Reading an Antibody Interface on Acylphosphatase, Round by Round

Target, a bacterial acylphosphatase (possibly one domain of a longer protein): MKQVYLLVSGFVQGVGYRAFVRREAEKLGLTGWVRNLSDNRVEVVVQSSDKKTLEKFVKICEKGPFLAEVRDTAIEWQEPSETFSEFEQKPSV
Starting antibody Fv, heavy chain variable domain then light chain variable domain: VH: QVQLKQSGPGLVQPSQSLSITCTVSGFSLSKFNIHWVRQSPGKGLEWLGVIYGNGKKRYNTPFTSRLSINKDNSKSQVFFKMNSLQSNDTAIYYCARGHEPGKNTPAYWGQGTLVTVSA VL: DILLTQSPVILSVSPGERVSFSCRASQSVRMFLHWYQQRTNGSPRLLIKYILQKIDGIPSRFSGSGSGTDFTLSINSVESEDIADYYCQQHNDKPYTFGAGTKLELK

The two are predicted to dock like this:
Amino acid sequence: MKQVYLLVSGFVQGVGYRAFVRREAEKLGLTGWVRNLSDNRVEVVVQSSDKKTLEKFVKICEKGPFLAEVRDTAIEWQEPSETFSEFEQKPSV
Amino acid sequence: QVQLKQSGPGLVQPSQSLSITCTVSGFSLSKFNIHWVRQSPGKGLEWLGVIYGNGKKRYNTPFTSRLSINKDNSKSQVFFKMNSLQSNDTAIYYCARGHEPGKNTPAYWGQGTLVTVSA
Amino acid sequence: DILLTQSPVILSVSPGERVSFSCRASQSVRMFLHWYQQRTNGSPRLLIKYILQKIDGIPSRFSGSGSGTDFTLSINSVESEDIADYYCQQHNDKPYTFGAGTKLELK
Repeated sequence: MKQVYLLVSGFVQGVGYRAFVRREAEKLGLTGWVRNLSDNRVEVVVQSSDKKTLEKFVKICEKGPFLAEVRDTAIEWQEPSETFSEFEQKPSV
Repeated sequence: QVQLKQSGPGLVQPSQSLSITCTVSGFSLSKFNIHWVRQSPGKGLEWLGVIYGNGKKRYNTPFTSRLSINKDNSKSQVFFKMNSLQSNDTAIYYCARGHEPGKNTPAYWGQGTLVTVSA
Repeated sequence: DILLTQSPVILSVSPGERVSFSCRASQSVRMFLHWYQQRTNGSPRLLIKYILQKIDGIPSRFSGSGSGTDFTLSINSVESEDIADYYCQQHNDKPYTFGAGTKLELK
């Protein structure tokens, strides 16, 4: 099991970014979560046993949906401390 | 409430081993990463390694041959051992928890353990 | 290893003044740059994570800014309790590294 943390900056809130991320994660069979930050950034945690699928998902998040303008994506490969059963939109913080 | 309590200060003879126990409360060691950092006048704050919630470990390269980090989740204890100490290993040693489950930004720090390696 | 260079080494200011702490990375750390406060005889205290996100309980006078390789911690009106050493830290690449610190003192 591998885990990736993404921190996404740009014009990425109020443009359907979180719904896009959830949909793409579900298409790829990925679990984890996405949420907005009060500083206008978005953070994503995603898990899979397949590193290549996670790498594909990261590229999808870097592009974002049509209305978003992703300026930068910071990526950290992490050790999972829990297993997620679905991909969730979490409350904004 | 989150706490990390470290075993007391130590005087260590050259080439001997250092052992520190970090006892935690207010969270589960199975969910959080515990980092070890030391602070010395010569090198400042220096990251030594991490034990992850899942039990995997990563050490800073210069320490891989002499550093061992282990834990017992049921006792809420993390064990730090470093062999072959020399005088430049004199420092305050800290254990620190990541700010959220699985995160790697040390946020909650122990009180520190002053370790002096005698000349 | 990513080198974090903090400047100046010492900041001497009067209460109520605005101060800024500089941290420059030898290569991009993207958004994985954090700030710590350490008072005399205390452990490091996380103030700000991911460049600009204040930790709960940190006073509003603290703020962070920057990107990539160039970062700033600011206090908009220094109080006596802010006397401490301040460190930046990156976790973009292992080994994680800290700057050498900037000492804040009052005139």

HC means the antibody's heavy chain and LC its light chain; residues are numbered straight along each chain as shown, not by an antibody scheme. All structures and outcomes here are computed, not measured: believable as they may look, they remain predictions, and whether any of these designs really binds is unknown.

The site is mostly a strand surface on the target, with a nearby loop. Target Tyr5, Leu7, Trp33, Val45, Ala74 and Ile75 offer greasy or aromatic surface. Around them sit charges of both signs: Arg35 and Arg41 are positive, while Asp39, Glu43, Asp72, Glu76 and Glu79 are negative. In each round, changes are made to the working design, meaning the best one so far. Try to answer each question before reading on.

1. What happens if three heavy-chain residues and one light-chain residue change together: HC Lys31 to Asp, HC Tyr52 to His, HC Asn54 to Gln and LC Arg30 to Tyr? Prediction: the set scores far below the working design, which stays as it was. Before the changes, the backbone of HC Lys31 hydrogen-bonds to target Ser81, while HC Tyr52 and HC Asn54 both engage target Glu79. LC Arg30 pairs with target Asp72, hydrogen-bonds to the backbone of Thr73 and rests against Ala74. The changed version has no reliable modelled placement, so its contacts can't be read. Putting a negative Asp near a site rich in acids may hurt, but four changes at once leave the cause open.

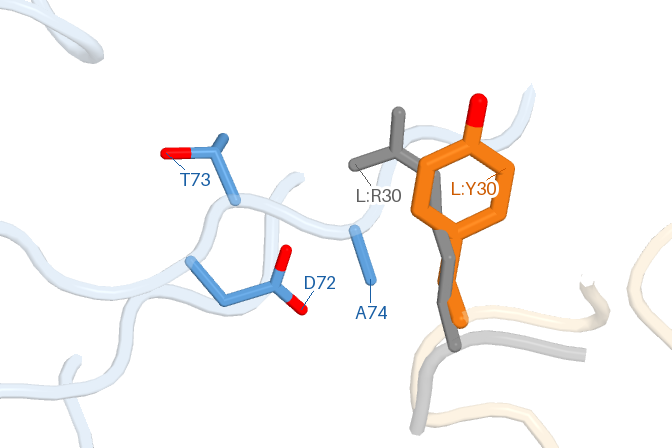
Close-up of LC Arg30 to Tyr, with the old side chain in gray, the new one in orange and target residues Asp72, Thr73 and Ala74 in blue. Each close-up shows one of several predicted models, with close polar atoms joined by dashes; some don't hold up in repeat predictions, and the text doesn't count them.

2. What does one added hydroxyl do, when LC Phe32 in the first LC loop becomes Tyr? Prediction: strongly damaging, and the working design keeps Phe. That ring lies against target Tyr5, Ala74, Ile75 and Glu76. With Tyr, the model finds no dependable placement to compare. Since this is the only change, the drop belongs to it; a likely reason is that the extra polar group is unwelcome beside the greasy Ala74 and Ile75.

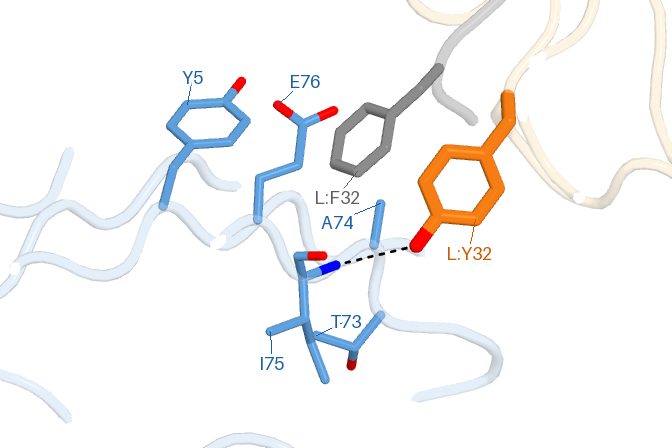
Close-up of LC Phe32 to Tyr beside target residues Tyr5, Thr73, Ala74, Ile75 and Glu76.

3. Can a large aromatic stand in for a positive charge, with LC Arg30 changed to Trp? Prediction: it comes out far behind, so Arg30 remains. The original side chain forms a salt bridge with target Asp72, a hydrogen bond to the backbone of Thr73 and a packing contact with Ala74. No trustworthy arrangement emerges for Trp. The probable cost is the positive charge, which Trp cannot supply next to an acid.

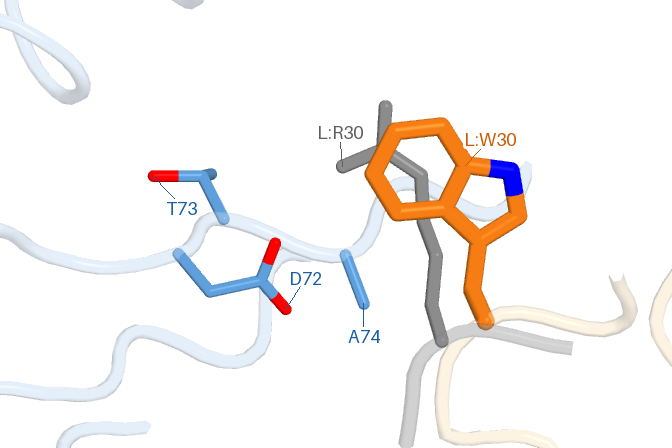
Close-up of LC Arg30 to Trp beside target residues Asp72, Thr73 and Ala74.

4. How does the design take a smaller residue on one chain and a bulkier one on the other: HC Lys56 to Ser and LC Leu52 to Phe? Prediction: the pair underperforms in silico, by a plain margin, and is not adopted. HC Lys56 starts with a salt bridge to target Glu79; Ser56 keeps only a hydrogen bond there. LC Leu52 packs against target Asp39 and Arg41, whereas Phe52 touches Arg41 alone. Small Ser may simply offer Glu79 too little, but the two changes are not separated.

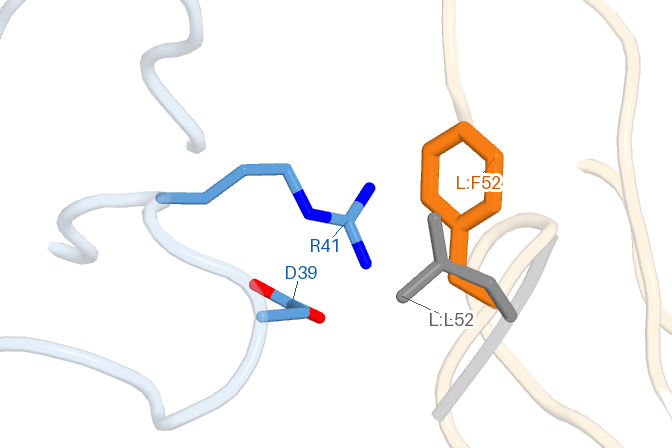
Close-up of LC Leu52 to Phe beside target residues Asp39 and Arg41.

5. What if LC Arg30 becomes Tyr with nothing else altered? Prediction: a large loss, and the working design is unchanged. As in round 1, the model gives no dependable pose, but here the change stands alone, so it is enough by itself to cause a collapse. Tyr has a ring and a hydroxyl but no positive charge to set against target Asp72, which is the likeliest weakness.

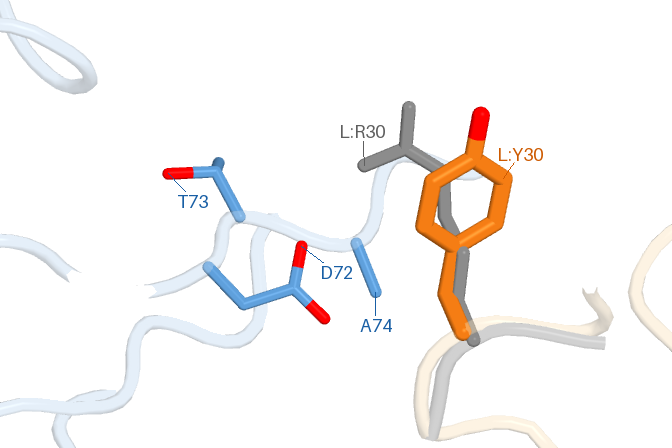
Close-up of LC Arg30 to Tyr, made alone, beside target residues Asp72, Thr73 and Ala74.

6. What if two basic residues each swap for the other kind, HC Lys103 to Arg and LC Arg30 to Lys? Prediction: the pair comes out ahead, and both changes join the working design. HC Arg103 repeats what Lys103 did: it packs on target Tyr5, pairs with Glu43 and sits near the like charge of Arg35. LC Lys30 still packs on Ala74 but gives up the modelled bonds to Asp72 and Thr73, and LC Met31 no longer packs on Arg41. The contact changes therefore don't explain the gain. Both positions do keep their positive charge.

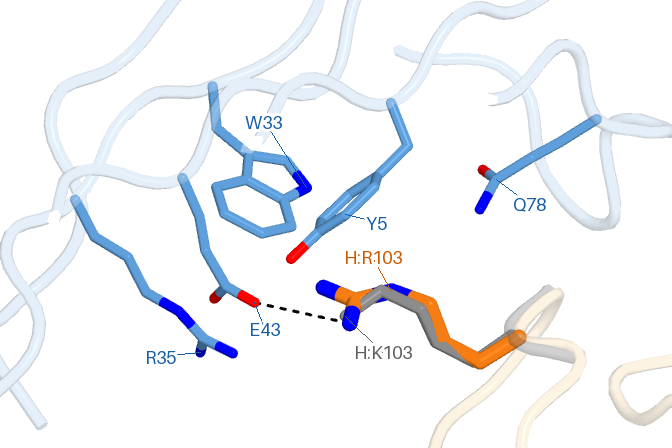
Close-up of HC Lys103 to Arg beside target residues Tyr5, Trp33, Arg35, Glu43 and Gln78.

7. Can LC Met31, in the first LC loop, give way to an acid, Glu? Prediction: it falls behind the working design, which keeps Met. Met31 packs across target Leu7, Ser9, Asp72, Thr73 and Ala74. Glu31 keeps Leu7 and Ala74, hydrogen-bonds to Ser9 and gains a salt bridge with Arg41, yet its negative charge lies close to Asp72. That repulsion, together with lost packing, plausibly outweighs the new bonds.

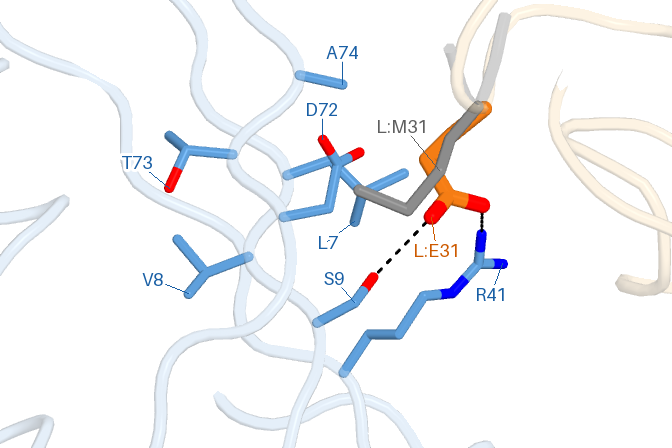
Close-up of LC Met31 to Glu beside target residues Leu7, Val8, Ser9, Arg41, Asp72, Thr73 and Ala74.

8. And if LC Met31 becomes Phe while LC Gln53 becomes Glu? Prediction: strongly damaging as a pair, so neither is carried forward. Phe31 preserves most of Met31's packing, on target Leu7, Ser9, Asp72 and Ala74, and loses only Thr73. LC Gln53 has just slight contact with Leu37, Asp39 and Arg41; Glu53 brings a negative charge near Asp39. Repulsion there may contribute, but the pair doesn't show which change matters more.

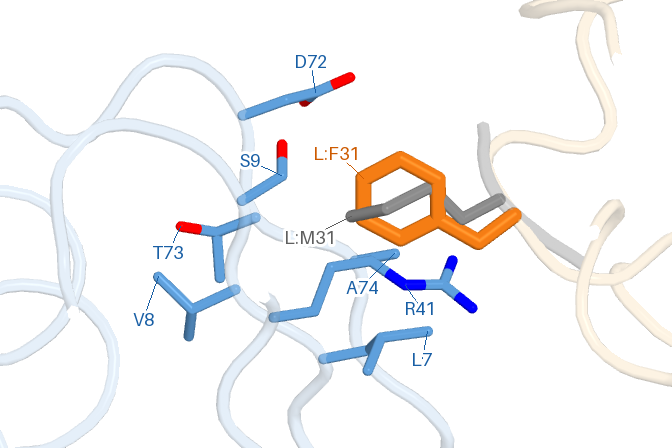
Close-up of LC Met31 to Phe beside target residues Leu7, Val8, Ser9, Arg41, Asp72, Thr73 and Ala74.

9. What if the ring at LC position 32 disappears while one arrives nearby, with LC Phe32 to Gly and LC His91 to Tyr? Prediction: the combination scores far below the working design and is dropped. Gly32 has no lasting contact where Phe32 covered target Tyr5, Ala74, Ile75 and Glu76. Tyr91 packs on Glu76 instead of hydrogen-bonding to it. LC Tyr50 gains a hydrogen bond to Glu76, but HC Glu100 loses its salt bridge with Arg35, and HC Arg103 moves away from that same arginine. The missing ring probably leaves greasy surface uncovered, though the changes come as a pair.

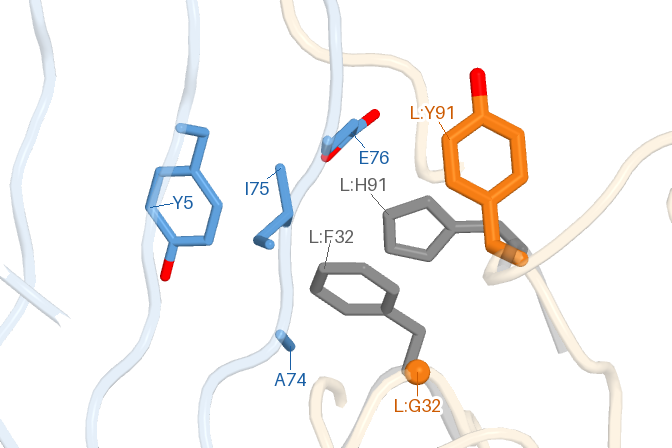
Close-up of LC Phe32 to Gly and LC His91 to Tyr beside target residues Tyr5, Ala74, Ile75 and Glu76.

10. How do four swaps, three of them to much smaller residues, fare together: HC Pro101 to Val, HC Arg103 to Thr, LC Phe32 to Gly and LC Leu52 to Ala? Prediction: a large loss, and all four are set aside. Thr103 has only faint contact with target Tyr5, Glu43 and Gln78, so the salt bridge to Glu43 is gone. Gly32 makes no steady contact, and Ala52 only grazes Asp39 and Arg41. Val101 brushes Trp33, Ser81, Glu82 and Phe84, where Pro101 brushed Ser81. Lost side-chain bulk is a reasonable explanation for the group, not for any one member.

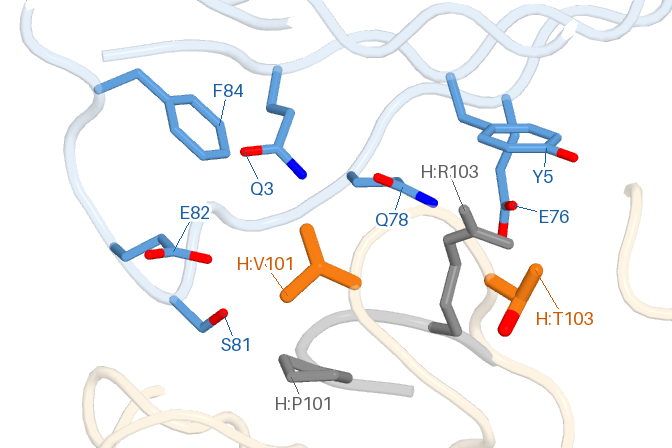
Close-up of HC Arg103 to Thr and HC Pro101 to Val beside target residues Tyr5, Gln78, Ser81, Glu82 and Phe84.

11. What if the charge at HC position 103 is reversed, Arg to Asp, as the only change? Prediction: advantageous, by a plain margin, and Asp103 enters the working design. Yet the contacts shrink. Arg103 packed on target Tyr5 and paired with Glu43, while Asp103 has only slight contact with Gln78; LC Met31 also stops packing on Ser9. Relief from the like charge of Arg35 is one possible benefit, but the contacts as a whole leave the gain unexplained.

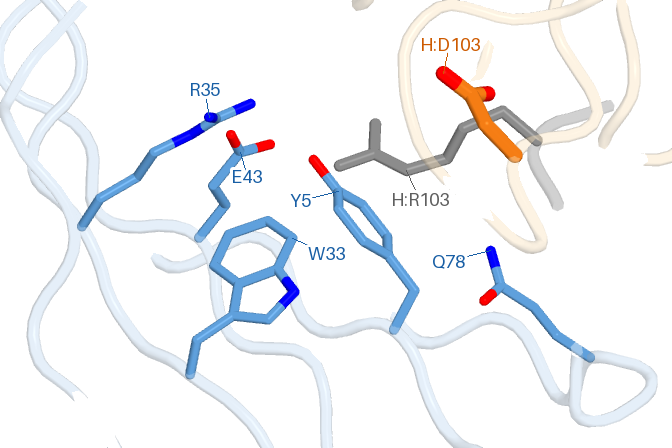
Close-up of HC Arg103 to Asp beside target residues Tyr5, Trp33, Arg35, Glu43 and Gln78.

12. What follows from reshaping both chains at once, with HC Gly102 to Val, HC Asn104 to Phe, LC Tyr50 to Leu and LC Leu52 to Gly? Prediction: far behind, and the working design stands. The original residues do varied work. The backbone of HC Gly102 hydrogen-bonds to target Gln78 and Ser81, and HC Asn104 hydrogen-bonds to Glu76. LC Tyr50 packs on Tyr5 and Leu7 while its backbone bonds to Arg41, and LC Leu52 packs on Asp39 and Arg41. The new version has no credible placement. Phe104 cannot replace Asn's side-chain hydrogen bond, one likely cost among several.

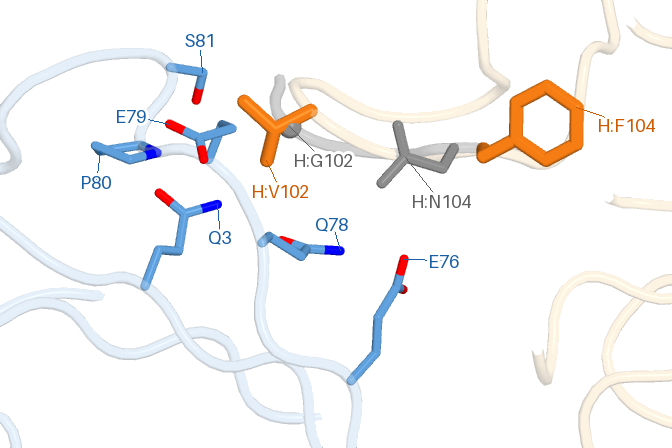
Close-up of HC Gly102 to Val and HC Asn104 to Phe, laid onto the earlier design's pose, beside target residues Glu76, Gln78, Glu79, Pro80 and Ser81.

13. Does a shorter acid suit LC position 31, with Met to Asp? Prediction: strongly damaging, so Met31 stays. In the working design Met31 packs on target Leu7, Asp72 and Ala74. With Asp31 the antibody is modelled in a different pose, where Asp31 pairs with target Arg23. Asp is small and negative, so it can neither cover the greasy patch nor sit comfortably by Asp72, which may be why the original pose is abandoned.

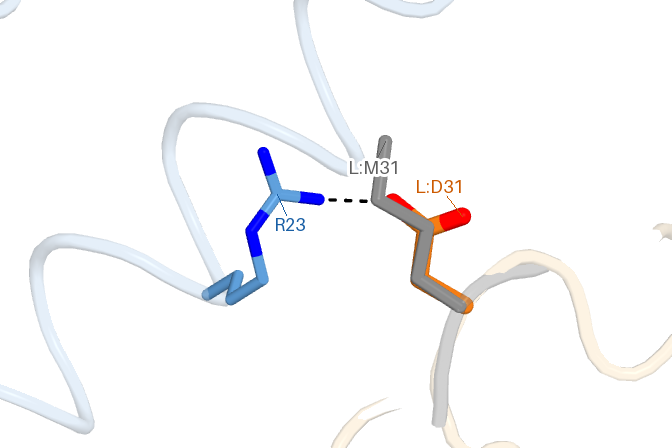
Close-up of LC Met31 to Asp, with the old binder laid onto the new pose, beside target residue Arg23.

14. What does trimming HC Ser30 to Gly do at the edge of the first HC loop? Prediction: tolerated, with practically no difference, so the working design keeps Ser. Both versions have only faint contact with target Ser81. With so little side chain involved before or after, a flat result is unsurprising.

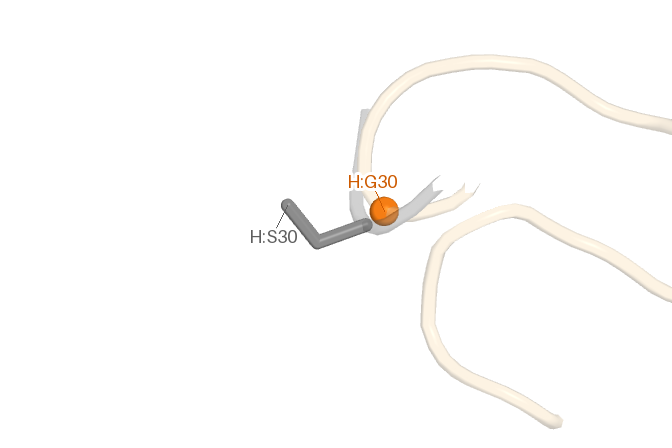
Close-up of HC Ser30 to Gly, where no target residue is close enough to be drawn.

15. How does a mixed set fare: HC Tyr52 to Leu, HC Glu100 to Tyr, LC Tyr50 to Val and LC Tyr96 to Leu? Prediction: it underperforms plainly, and none of it is kept. HC Tyr100 packs on target Trp33, Val45 and Gln78 and hydrogen-bonds to Gln78, but Glu100's salt bridge with Arg35 is lost. Leu52 still packs on Glu79, while HC Asn54 loses its hydrogen bond there. LC Val50 keeps Leu7 and the backbone bond to Arg41 but not Tyr5, and Leu96 loses a faint touch on Glu76. New bonds appear from HC Arg58 to Glu79 and from the backbone of HC Pro101 to Gln3. Leaving Arg35 unpaired may be costly, though the set can't prove it.

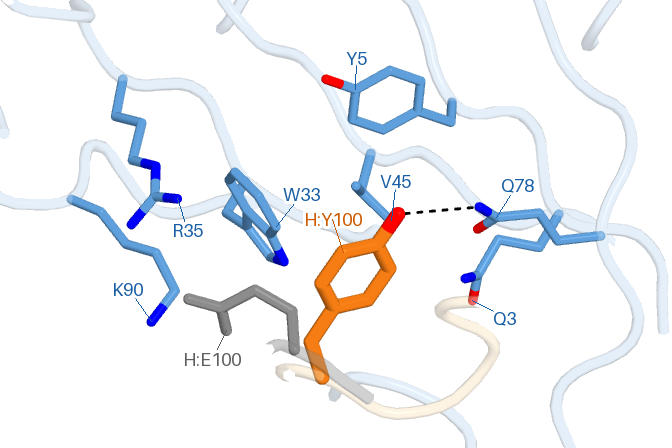
Close-up of HC Glu100 to Tyr beside target residues Trp33, Arg35, Val45 and Gln78.

16. What if two rings enter the third HC loop alongside two polar swaps: HC Lys56 to Asn, HC His99 to Phe, HC Gly102 to Phe and HC Asp103 to Arg? Prediction: the set outperforms the working design, and all four changes are carried forward. Phe102 packs on target Tyr5, Trp33 and Val45; its backbone keeps the bond to Gln78 but loses Ser81. Arg103 hydrogen-bonds to Tyr5 and pairs with Glu43, despite lying near Arg35. Asn56 trades a salt bridge with Glu79 for a hydrogen bond plus packing, and HC Asn54 adds a bond to the backbone of Pro80. Phe99, like His99, has no steady contact. Aromatic cover from Phe102 is an attractive explanation, but the credit is shared.

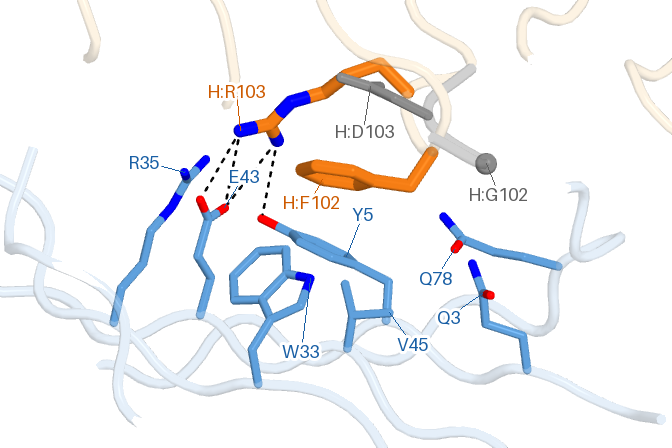
Close-up of HC Gly102 to Phe and HC Asp103 to Arg beside target residues Tyr5, Trp33, Arg35, Glu43, Val45 and Gln78.

17. Can the second HC loop be rebuilt while a light-chain ring is cut back, with HC Tyr52 to His, HC Asn54 to Gly, HC Asn56 to His and LC Phe32 to Ala? Prediction: far below the working design, which is left alone. The three HC residues all engage target Glu79, with Asn54 also reaching the backbone of Pro80, and LC Phe32 covers Tyr5, Ala74, Ile75 and Glu76. The altered version has no reliable pose. Ala is too small to replace a phenyl ring, a likely contributor, but the individual shares are unknown.

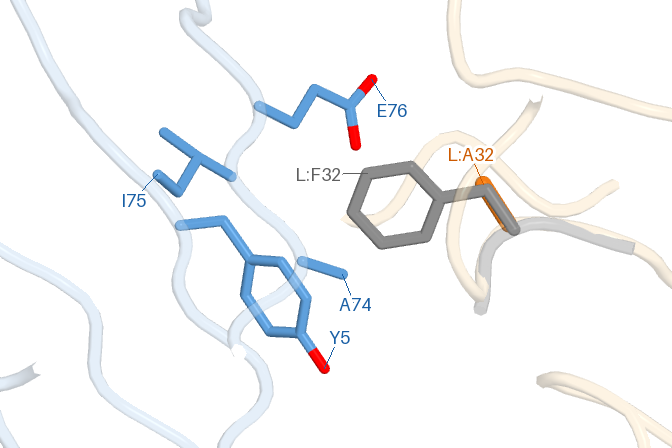
Close-up of LC Phe32 to Ala beside target residues Tyr5, Ala74, Ile75 and Glu76.

18. What does HC Pro101, in the third HC loop, contribute if it alone becomes Gly? Prediction: a large loss, so Pro101 stays. It has only faint contact with target Ser81 and Glu82, too little to account for such a drop, and the Gly version has no dependable placement. Gly is smaller and much more flexible than Pro, so the loop may lose a shape that its neighbours rely on.

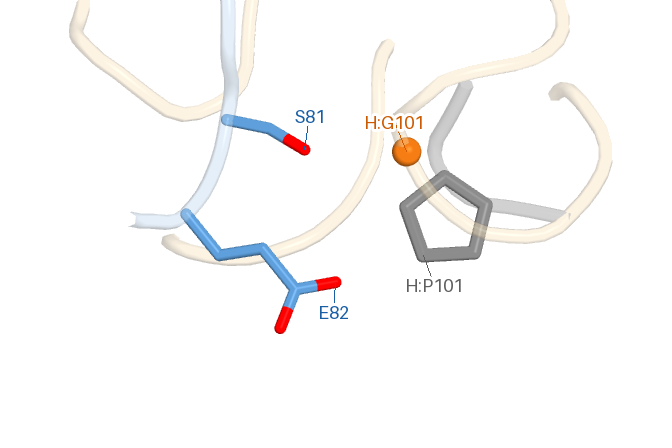
Close-up of HC Pro101 to Gly beside target residues Ser81 and Glu82.

The best design overall is the one from round 16, predicted to be far better than the start. It differs at HC Asn56, Phe99, Phe102 and Arg103, and at LC Lys30.

Final antibody Fv, heavy chain variable domain then light chain variable domain: VH: QVQLKQSGPGLVQPSQSLSITCTVSGFSLSKFNIHWVRQSPGKGLEWLGVIYGNGNKRYNTPFTSRLSINKDNSKSQVFFKMNSLQSNDTAIYYCARGFEPFRNTPAYWGQGTLVTVSA VL: DILLTQSPVILSVSPGERVSFSCRASQSVKMFLHWYQQRTNGSPRLLIKYILQKIDGIPSRFSGSGSGTDFTLSINSVESEDIADYYCQQHNDKPYTFGAGTKLELK

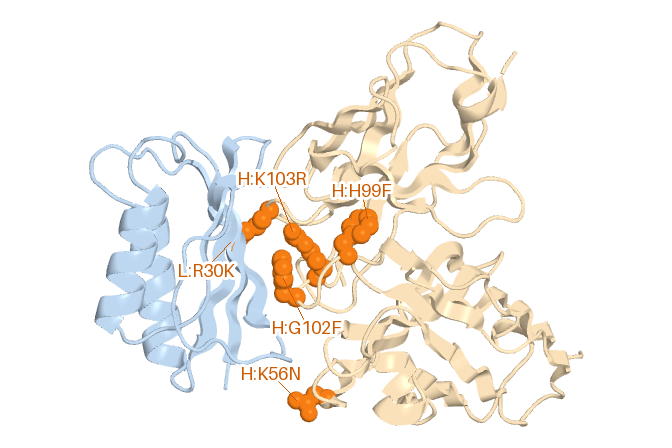
The whole final complex, with the target in pale blue, the binder in pale orange and the side chains that differ from the start as orange spheres.

What does this target want from a binder? The predictions favor greasy cover in the middle of the site. LC position 32 wants Phe: Tyr fails alone, and Gly and Ala appear only in losing sets. LC position 31 favors Met; both acids lose alone, Asp more heavily than Glu, and Phe is unproven because it was tried only with a second change. LC position 30 favors a basic residue, since Tyr and Trp each fail alone.

On the heavy chain, Pro101 looks important despite its faint contacts. Phe102 is promising against target Tyr5, Trp33 and Val45, but it arrived in company. Position 103 accepts either charge in advancing designs, so no simple charge rule holds there. Glu100, facing target Arg35, is best kept, though its replacement was tested only within a set. Near target Glu79, the predictions favor Tyr52, Asn54 and Asn56, with the same caution. LC Tyr50 and Leu52 and HC Asn104 also look worth keeping, although none was tested alone. HC position 30 seems indifferent.

The things to avoid, then, are acids beside target Asp72, a polar group on the LC Phe32 ring, and loss of the stiff proline in the third HC loop.